# Edits to a nanobody against ribosomal protein uS10

The target was small ribosomal subunit protein uS10 from Metakinetoplastina.

Target sequence: MSAIVKKDAKGEETSQTHKIRITLSGRNPKAIEKVSSDLLTRAKDQQIKVRGPVRLPTRTLKITTRKTPCGNGTNTWDVYEMKIYKRVIDLFAQQEVVKSITAINIEAGVDVEVTVTDV

Starting nanobody, numbered sequentially along the chain: QVQLQESGGGLVQAGGSLRLSCAASGRSLMLANLGWYRQAPGKERELVATISWEGKIKYADSVRGRFTIARDNAKNTVYLQMNSLNPEDTAVYYCNAGTLRLTGRPGRQYWGQGTQVTVSS

Predicted starting complex, target first:
């Protein structure tokens, strides 16, 4: 698929604005919200166009174990659930800006992945 | 979905040169950490060279001074220039791209299918 390439007078390849996608995921929704807020604040401070955060579907992981180890016919199960929360923030910026935006303190348990997503 | 396609491999005499290319489709490599790895028959896959999204380069000791990694984000391509080749460089060479992850852990890894490099004596 062809991409529309915008040029400016200076550093054509390095000056081009890109859609940069930041994907936040983890088990603690409050931690994800804090990291999301920090990213948005940094983007706002640098007057970077932002879309999001967008909530992606929560994944539910289930683990079922037997409670009763003996073979007397009693059949009892424990079900453990874990939810994985996911958010996406899109930034419209140049590559150089990524360094300043990504210098945030990330709380434990939050995975932050940064990719370029073209139109 | 990132797809990586290596090219430029082949047969070359010892002392010769080859330039490998790895083009990506489906996603820009601009923020990716890129690398070349190789696997000789009967050996484990080993690192050859890496170049970070910021441009920091590392080489395996065995190739330092002979191989050069470079990236061209505009063409969505990473290169490996291999000079002064010897028979020990014979291997399948694989392109690798990892997504940028701020947690310090490696991001998702994508691999090409590999290209054969054979150096005859």
């Amino acid at each position: 698929m062809s991409a529309i390439v915008k040029k400016d007078a200076k550093g054509e390849e390095t000056s081009q604005t890109h859609k940069i996608r930041i994907t936040l995921s983890g088990r603690n929704p409050k931690a994800i919200e804090k990291v999301s807020s920090d990213l948005l604040t940094r983007a706002k401070d640098q007057q970077i166009k932002v879309r999001g955060p967008v909530r992606l579907p929560t994944r539910t992981l289930k683990i079922t174990t037997r409670k009763t180890p003996c073979g007397n016919g009693t059949n009892t199960w424990d079900v453990y659930e874990m939810k994985i929360y996911k958010r996406v923030i899109d930034l419209f910026a140049q590559q150089e800006v990524v360094k300043s935006i990504t210098a945030i303190n990330i709380e434990a348990g939050v995975d932050v992945e940064v990719t370029v997503t073209d139109v | 979905q990132v797809q990586l396609q290596e090219s430029g491999g082949g047969l070359v005499q010892a002392g010769g040169s080859l330039r490998l290319s790895c083009a990506a489709s489906g996603r820009s490599l601009m923020l990716a950490n890129l690398g070349w790895y190789r696997q000789a028959p009967g050996k484990e896959r080993e690192l050859v060279a890496t170049i970070s999204w910021e441009g920091k380069i590392k080489y395996a000791d065995s190739v330092r001074g002979r191989f050069t990694i470079a990236r061209d984000n505009a063409k969505n391509t990473v290169y490996l220039q291999m000079n002064s080749l010897n028979p020990e460089d014979t291997a399948v060479y694989y392109c690798n791209a990892g997504t940028l992850r701020l947690t310090g852990r490696p991001g998702r890894q994508y691999w090409g299918q590999g290209t054969q490099v054979t150096v005859s004596s």

Every structure described, and every gain or loss in binding, was computed rather than measured.

1. The first mutant carried G55R/L100Y. Binder Gly55 in CDR2 had no stable contact, while Leu100 in CDR3 packed against target Val114 and shared a backbone hydrogen bond with it. The pair was predicted to improve binding, and this mutant became the current lead. Tyr100 kept both interactions and Arg55 made none. Binder Leu31 gained contact with target Thr115, and binder Trp53 lost a hydrogen bond to target Gln95. These shifts did not clearly explain the gain.

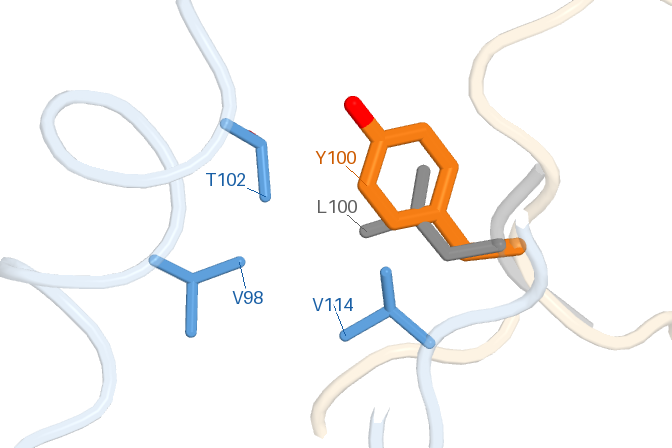
L100Y, with the old side chain gray, the new one orange and target Val98, Thr102 and Val114 blue. Dashes in these pictures mark polar contacts in a single prediction; the text counts only contacts that most of the models share.

2. M30Y/L31Y altered CDR1, where Met30 had touched target His18, Gln95 and Val116, and Leu31 had touched target Val98 and Val114 through Val116. The predicted effect was negative. Tyr30 reached only Gln95, while Tyr31 hydrogen-bonded to that residue's backbone and retained the valines. Binder Trp53 lost contact with Val98, suggesting that the rings disturbed neighboring packing.

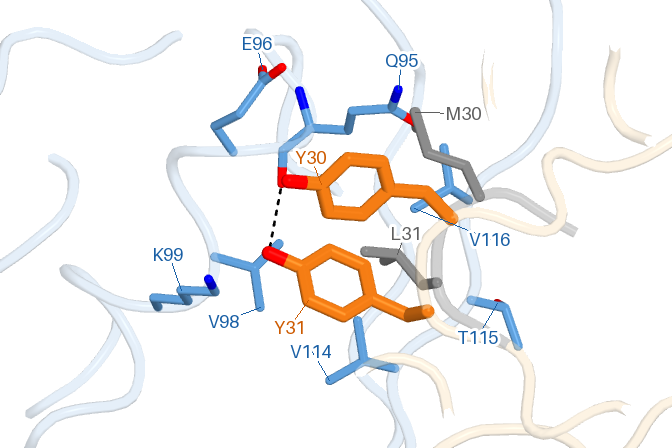
M30Y/L31Y beside target Gln95, Val98, Val114 and Val116.

3. T99V/Y100R/R101D/R105N changed CDR3. Thr99 had hydrogen-bonded to target Glu113, Tyr100 had paired with target Val114, and Arg101 had formed salt bridges with target Asp111 and Glu113; Arg105 had no lasting partner. A large predicted loss followed. The mutant could not be placed reliably on the target, perhaps partly because Asp101 would face two acidic residues.

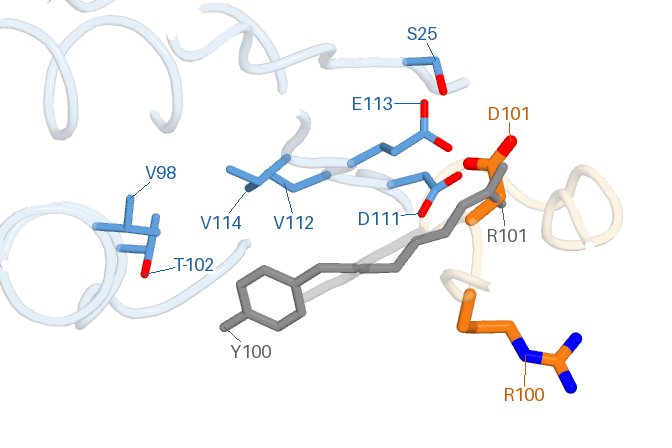
Y100R/R101D overlaid on the current lead's pose, with target Asp111, Glu113 and Val114.

4. M30L/L31F/T103S/P106G replaced the binder's two hydrophobic CDR1 contacts, its Thr103, which hydrogen-bonded to target Asp111, and its noncontacting Pro106. The set was predicted to impair binding severely. Leu30 kept methionine's partners, Phe31 reached target Ile20, and Ser103 engaged target Ile106 and Val110. Binder Ser28 and Thr99 lost packing, possibly because the bulky Phe31 shifted the loops.

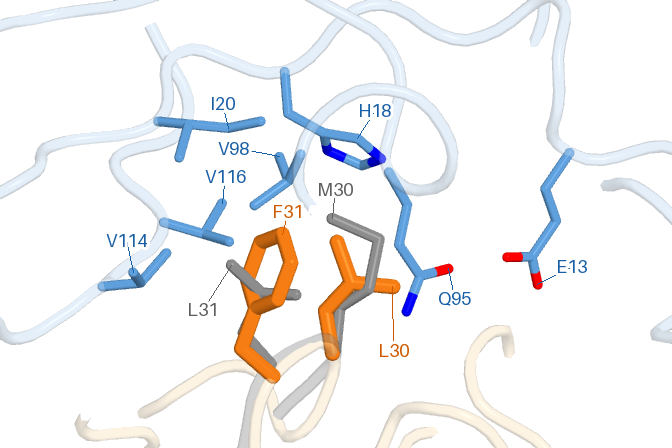
M30L/L31F with target His18, Ile20, Gln95 and Val116.

5. M30S/R101N shortened binder Met30, which lay against target His18, Gln95 and Val116, and Arg101, which bridged target Asp111 and Glu113. The predicted effect was strongly negative. Only hydrogen bonds remained, from Ser30 to Gln95 and from Asn101 to Asp111, and they probably compensated poorly for lost packing and charge pairing.

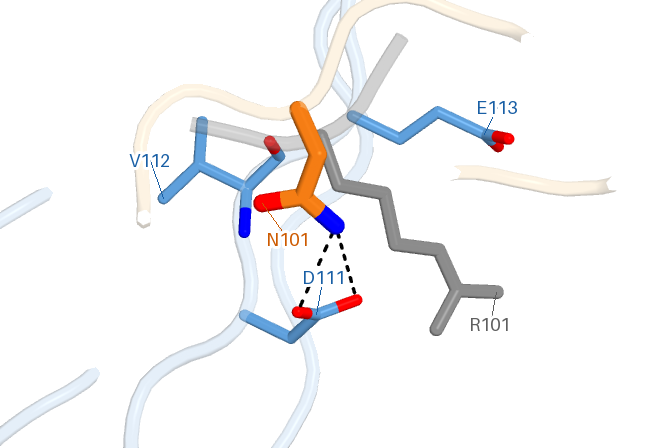
R101N beside target Asp111, Val112 and Glu113.

6. M30L/T99Y changed binder Met30, at the same target patch, and Thr99, which sat against target Glu113 and Thr115. The predicted loss was large, and no dependable binding geometry emerged. Because leucine had preserved methionine's contacts in mutant 4, crowding by Tyr99 seemed the likelier cause.

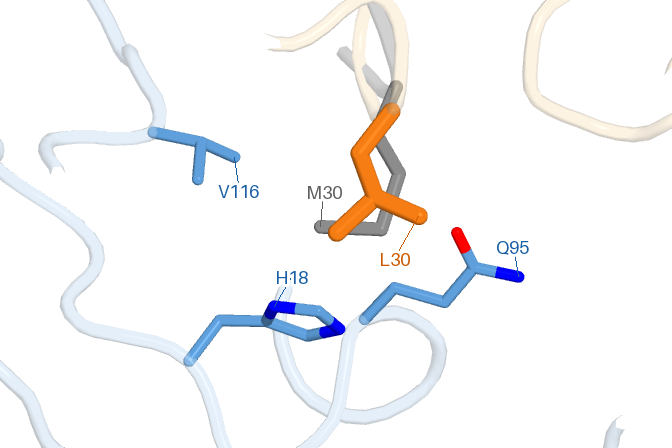
M30L with target His18, Gln95 and Val116.

7. E54Y/T99D/R101G/T103D replaced binder Glu54, which formed a salt bridge with target Lys99, and three CDR3 residues that engaged target Asp111 or Glu113. These edits were predicted to impair binding greatly. The new contacts were uncertain, but removing an arginine and adding two carboxylates beside an acidic strand would be expected to cause repulsion.

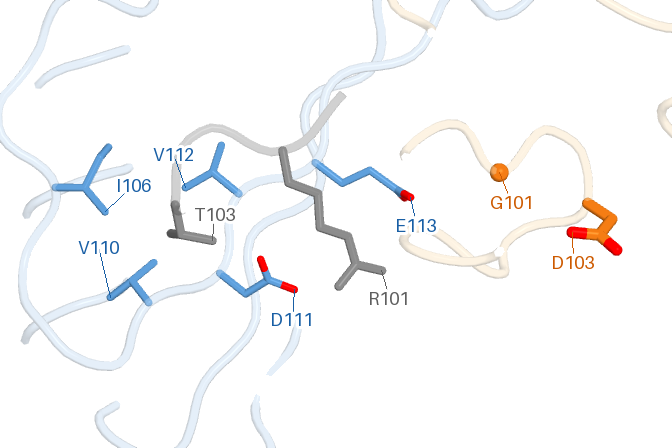
R101G/T103D overlaid on the current lead's pose, with target Ile106, Asp111 and Glu113.

8. M30L/E54Q/R101K/T103W edited the binder residues facing target His18, Lys99, the Asp111 and Glu113 pair, and Asp111, respectively. The result was a predicted loss. Leu30 preserved its packing, but Gln54 only grazed Lys99, Lys101 formed a salt bridge with Asp111 alone, and Trp103 exchanged a hydrogen bond for contact with target Ile106. Weaker polar pairing was a plausible cause.

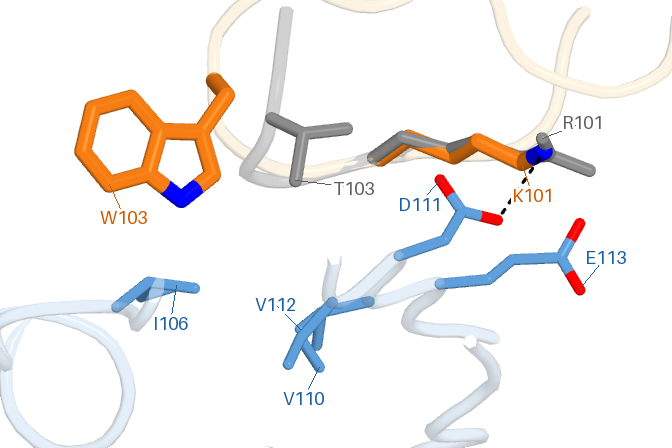
R101K/T103W beside target Ile106, Asp111 and Glu113.

9. Y100F/R108E altered binder Tyr100, paired with target Val114, and Arg108, which brushed target Glu113. The predicted effect was sharply negative. Phe100 retained tyrosine's contacts, Glu108 found no stable partner, and binder Arg101 lost its salt bridge to Glu113. Reversing a charge near the acidic strand may have mattered more than removing the hydroxyl.

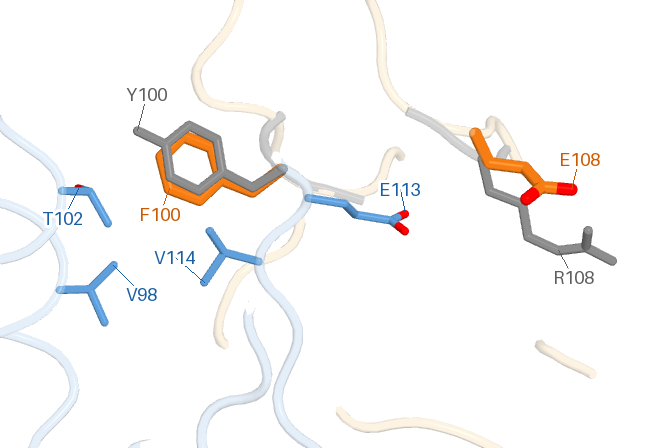
Y100F/R108E with target Val98, Glu113 and Val114.

10. Y100F/L102F changed binder Tyr100, beside target Val114, and Leu102, which touched target Thr102, Val112 and Val114 and shared a backbone hydrogen bond with Val112. A large loss was predicted, with no reliable placement of the binder. Phe102 may have been too bulky, although Y100F appeared in mutant 9 too and could have contributed.

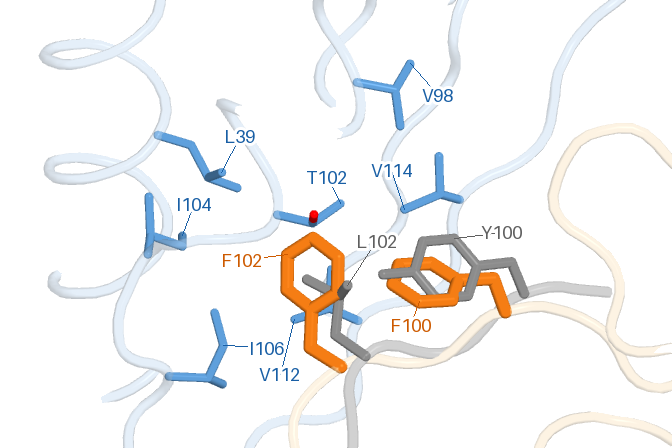
Y100F/L102F with target Thr102, Val112 and Val114.

11. T99K/R101V replaced binder Thr99 and Arg101, which together contacted target Asp111, Glu113 and Thr115. The pair was predicted to impair binding substantially. Contacts could not be assigned with confidence, but a positive charge at position 99 apparently could not stand in for the original arrangement.

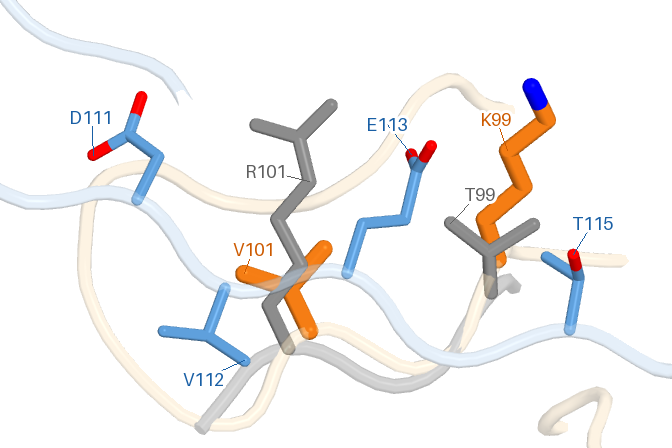
T99K/R101V beside target Asp111, Glu113 and Thr115.

12. S28G/L31F/E54Y/Y100E spanned all three binder loops, at residues that had touched target Val116, Val98, Lys99 and Val114, respectively. The predicted loss was again large, and the complex was poorly defined. Removing the Lys99 salt bridge and placing a carboxylate against hydrophobic Val114 were both possible causes.

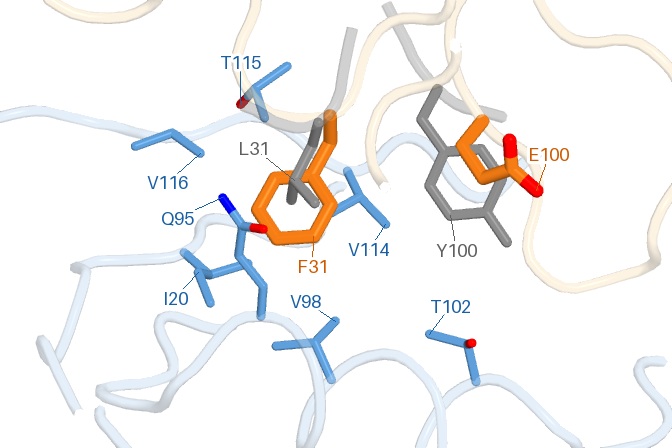
L31F/Y100E with target Ile20, Val98, Val114 and Val116.

13. R27Q/L102P changed binder Arg27, which skimmed target Thr115 and Val116, and Leu102, seated among target Thr102, Val112 and Val114. The predicted effect was positive, and both edits entered the current lead. Gln27 rested against Thr115. Pro102 kept leucine's packing but, having no amide hydrogen, lost the backbone bond. Binder Tyr100 and Thr103 gained contacts with target Val98 and Ile106, respectively. Proline may have held the loop in a suitable shape, though neither edit was tested alone.

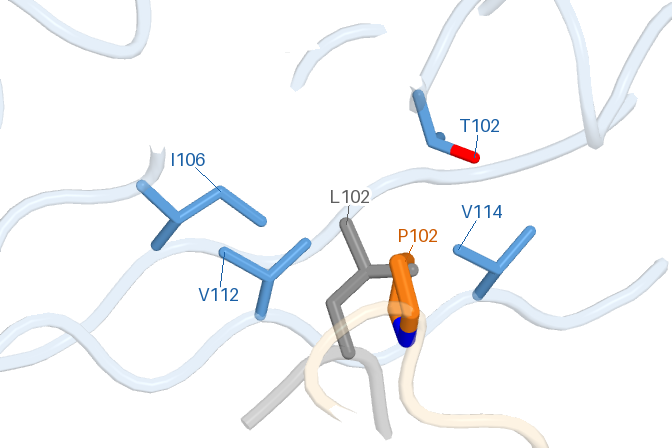
L102P among target Thr102, Ile106, Val112 and Val114.

14. T99R/R105G replaced binder Thr99, hydrogen-bonded to target Glu113, and the noncontacting Arg105. This mutant gave a large predicted loss. Arg99 formed a salt bridge with Glu113, but binder Arg108 lost its own, and binder Arg101 lost packing against target Asp111. The new arginine may have displaced its neighbors, and glycine may have loosened the loop.

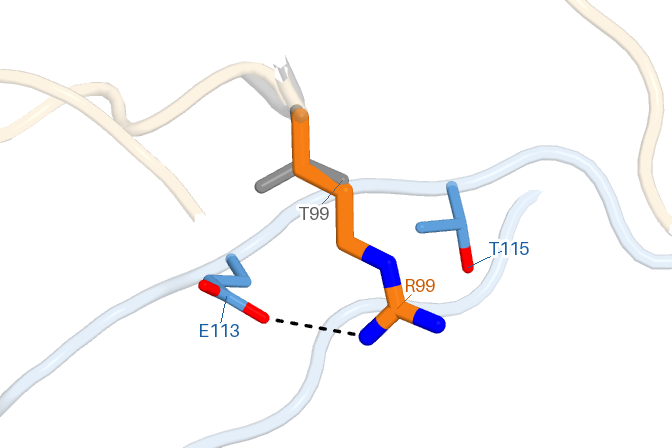
T99R beside target Glu113 and Thr115.

15. In M30L/L31I/A32M/S52D, binder Met30 had touched target His18, Gln95 and Val116, and Leu31 target Val98 and Val114 through Val116; Ala32 and Ser52 had no stable contacts. The combination was predicted to improve binding and became the current lead. Leu30 kept the same partners, while Ile31 traded Val98 and Thr115 for target Ile20 and Gln95. Met32 and Asp52 made no lasting contact. Isoleucine's branching may have suited this largely hydrophobic patch, but its contribution was not isolated.

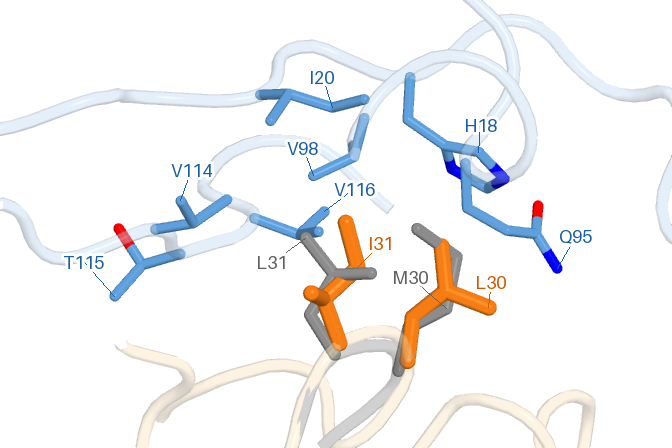
M30L/L31I with target His18, Ile20, Gln95 and Val116.

16. L30Y/I31L changed binder Leu30, against target His18, Gln95 and Val116, and Ile31, against target Ile20, Gln95, Val114 and Val116. The predicted effect was negative. Tyr30 retained all three partners, but Leu31 gave up Ile20 and Val114 for target Val98, which binder Trp53 no longer touched. As in mutant 2, tyrosine at position 30 accompanied rearranged packing, although the reversion could also have been responsible.

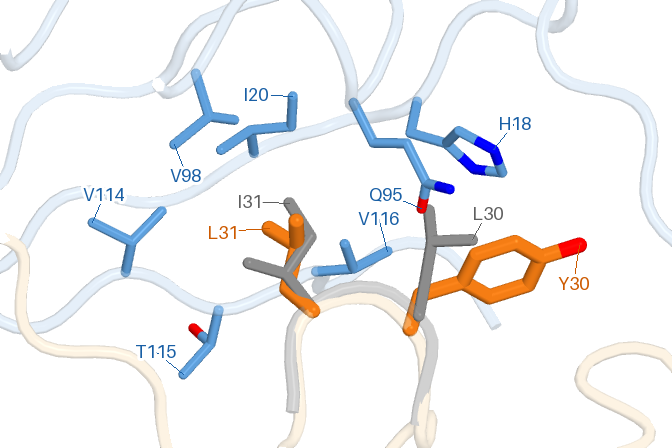
L30Y/I31L with target His18, Ile20, Val98 and Val114.

The best design overall was mutant 15, which carried R27Q/M30L/L31I/A32M/S52D/G55R/L100Y/L102P. It had a confidently modelled interface and a large predicted gain over the starting nanobody.

Final sequence: QVQLQESGGGLVQAGGSLRLSCAASGQSLLIMNLGWYRQAPGKERELVATIDWERKIKYADSVRGRFTIARDNAKNTVYLQMNSLNPEDTAVYYCNAGTYRPTGRPGRQYWGQGTQVTVSS

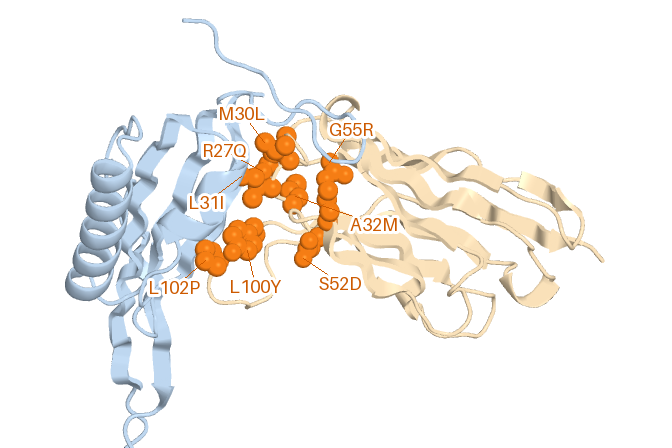
The final complex, with the target pale blue, the binder pale orange and side chains differing from the start as orange spheres.

The predictions favored a binder that covered the target's hydrophobic surface between helix and strand while matching the adjacent charges. In CDR1, they favored aliphatic Leu30 and Ile31 against target His18, Ile20, Gln95 and Val116. In CDR3, they favored Tyr100, backbone-paired with target Val114, and compact Pro102 against target Thr102 and Val112. The preferred polar partners were a small, hydrogen-bonding Thr99 for target Glu113, a long, basic Arg101 for target Asp111 and Glu113, and an acidic Glu54 for target Lys99. The predictions disfavored aromatic rings at binder positions 30, 31 and 102, new acidic residues in CDR3, and every tested replacement of Thr99 or Arg101. Because each mutant combined edits, these preferences for individual positions remained inferences.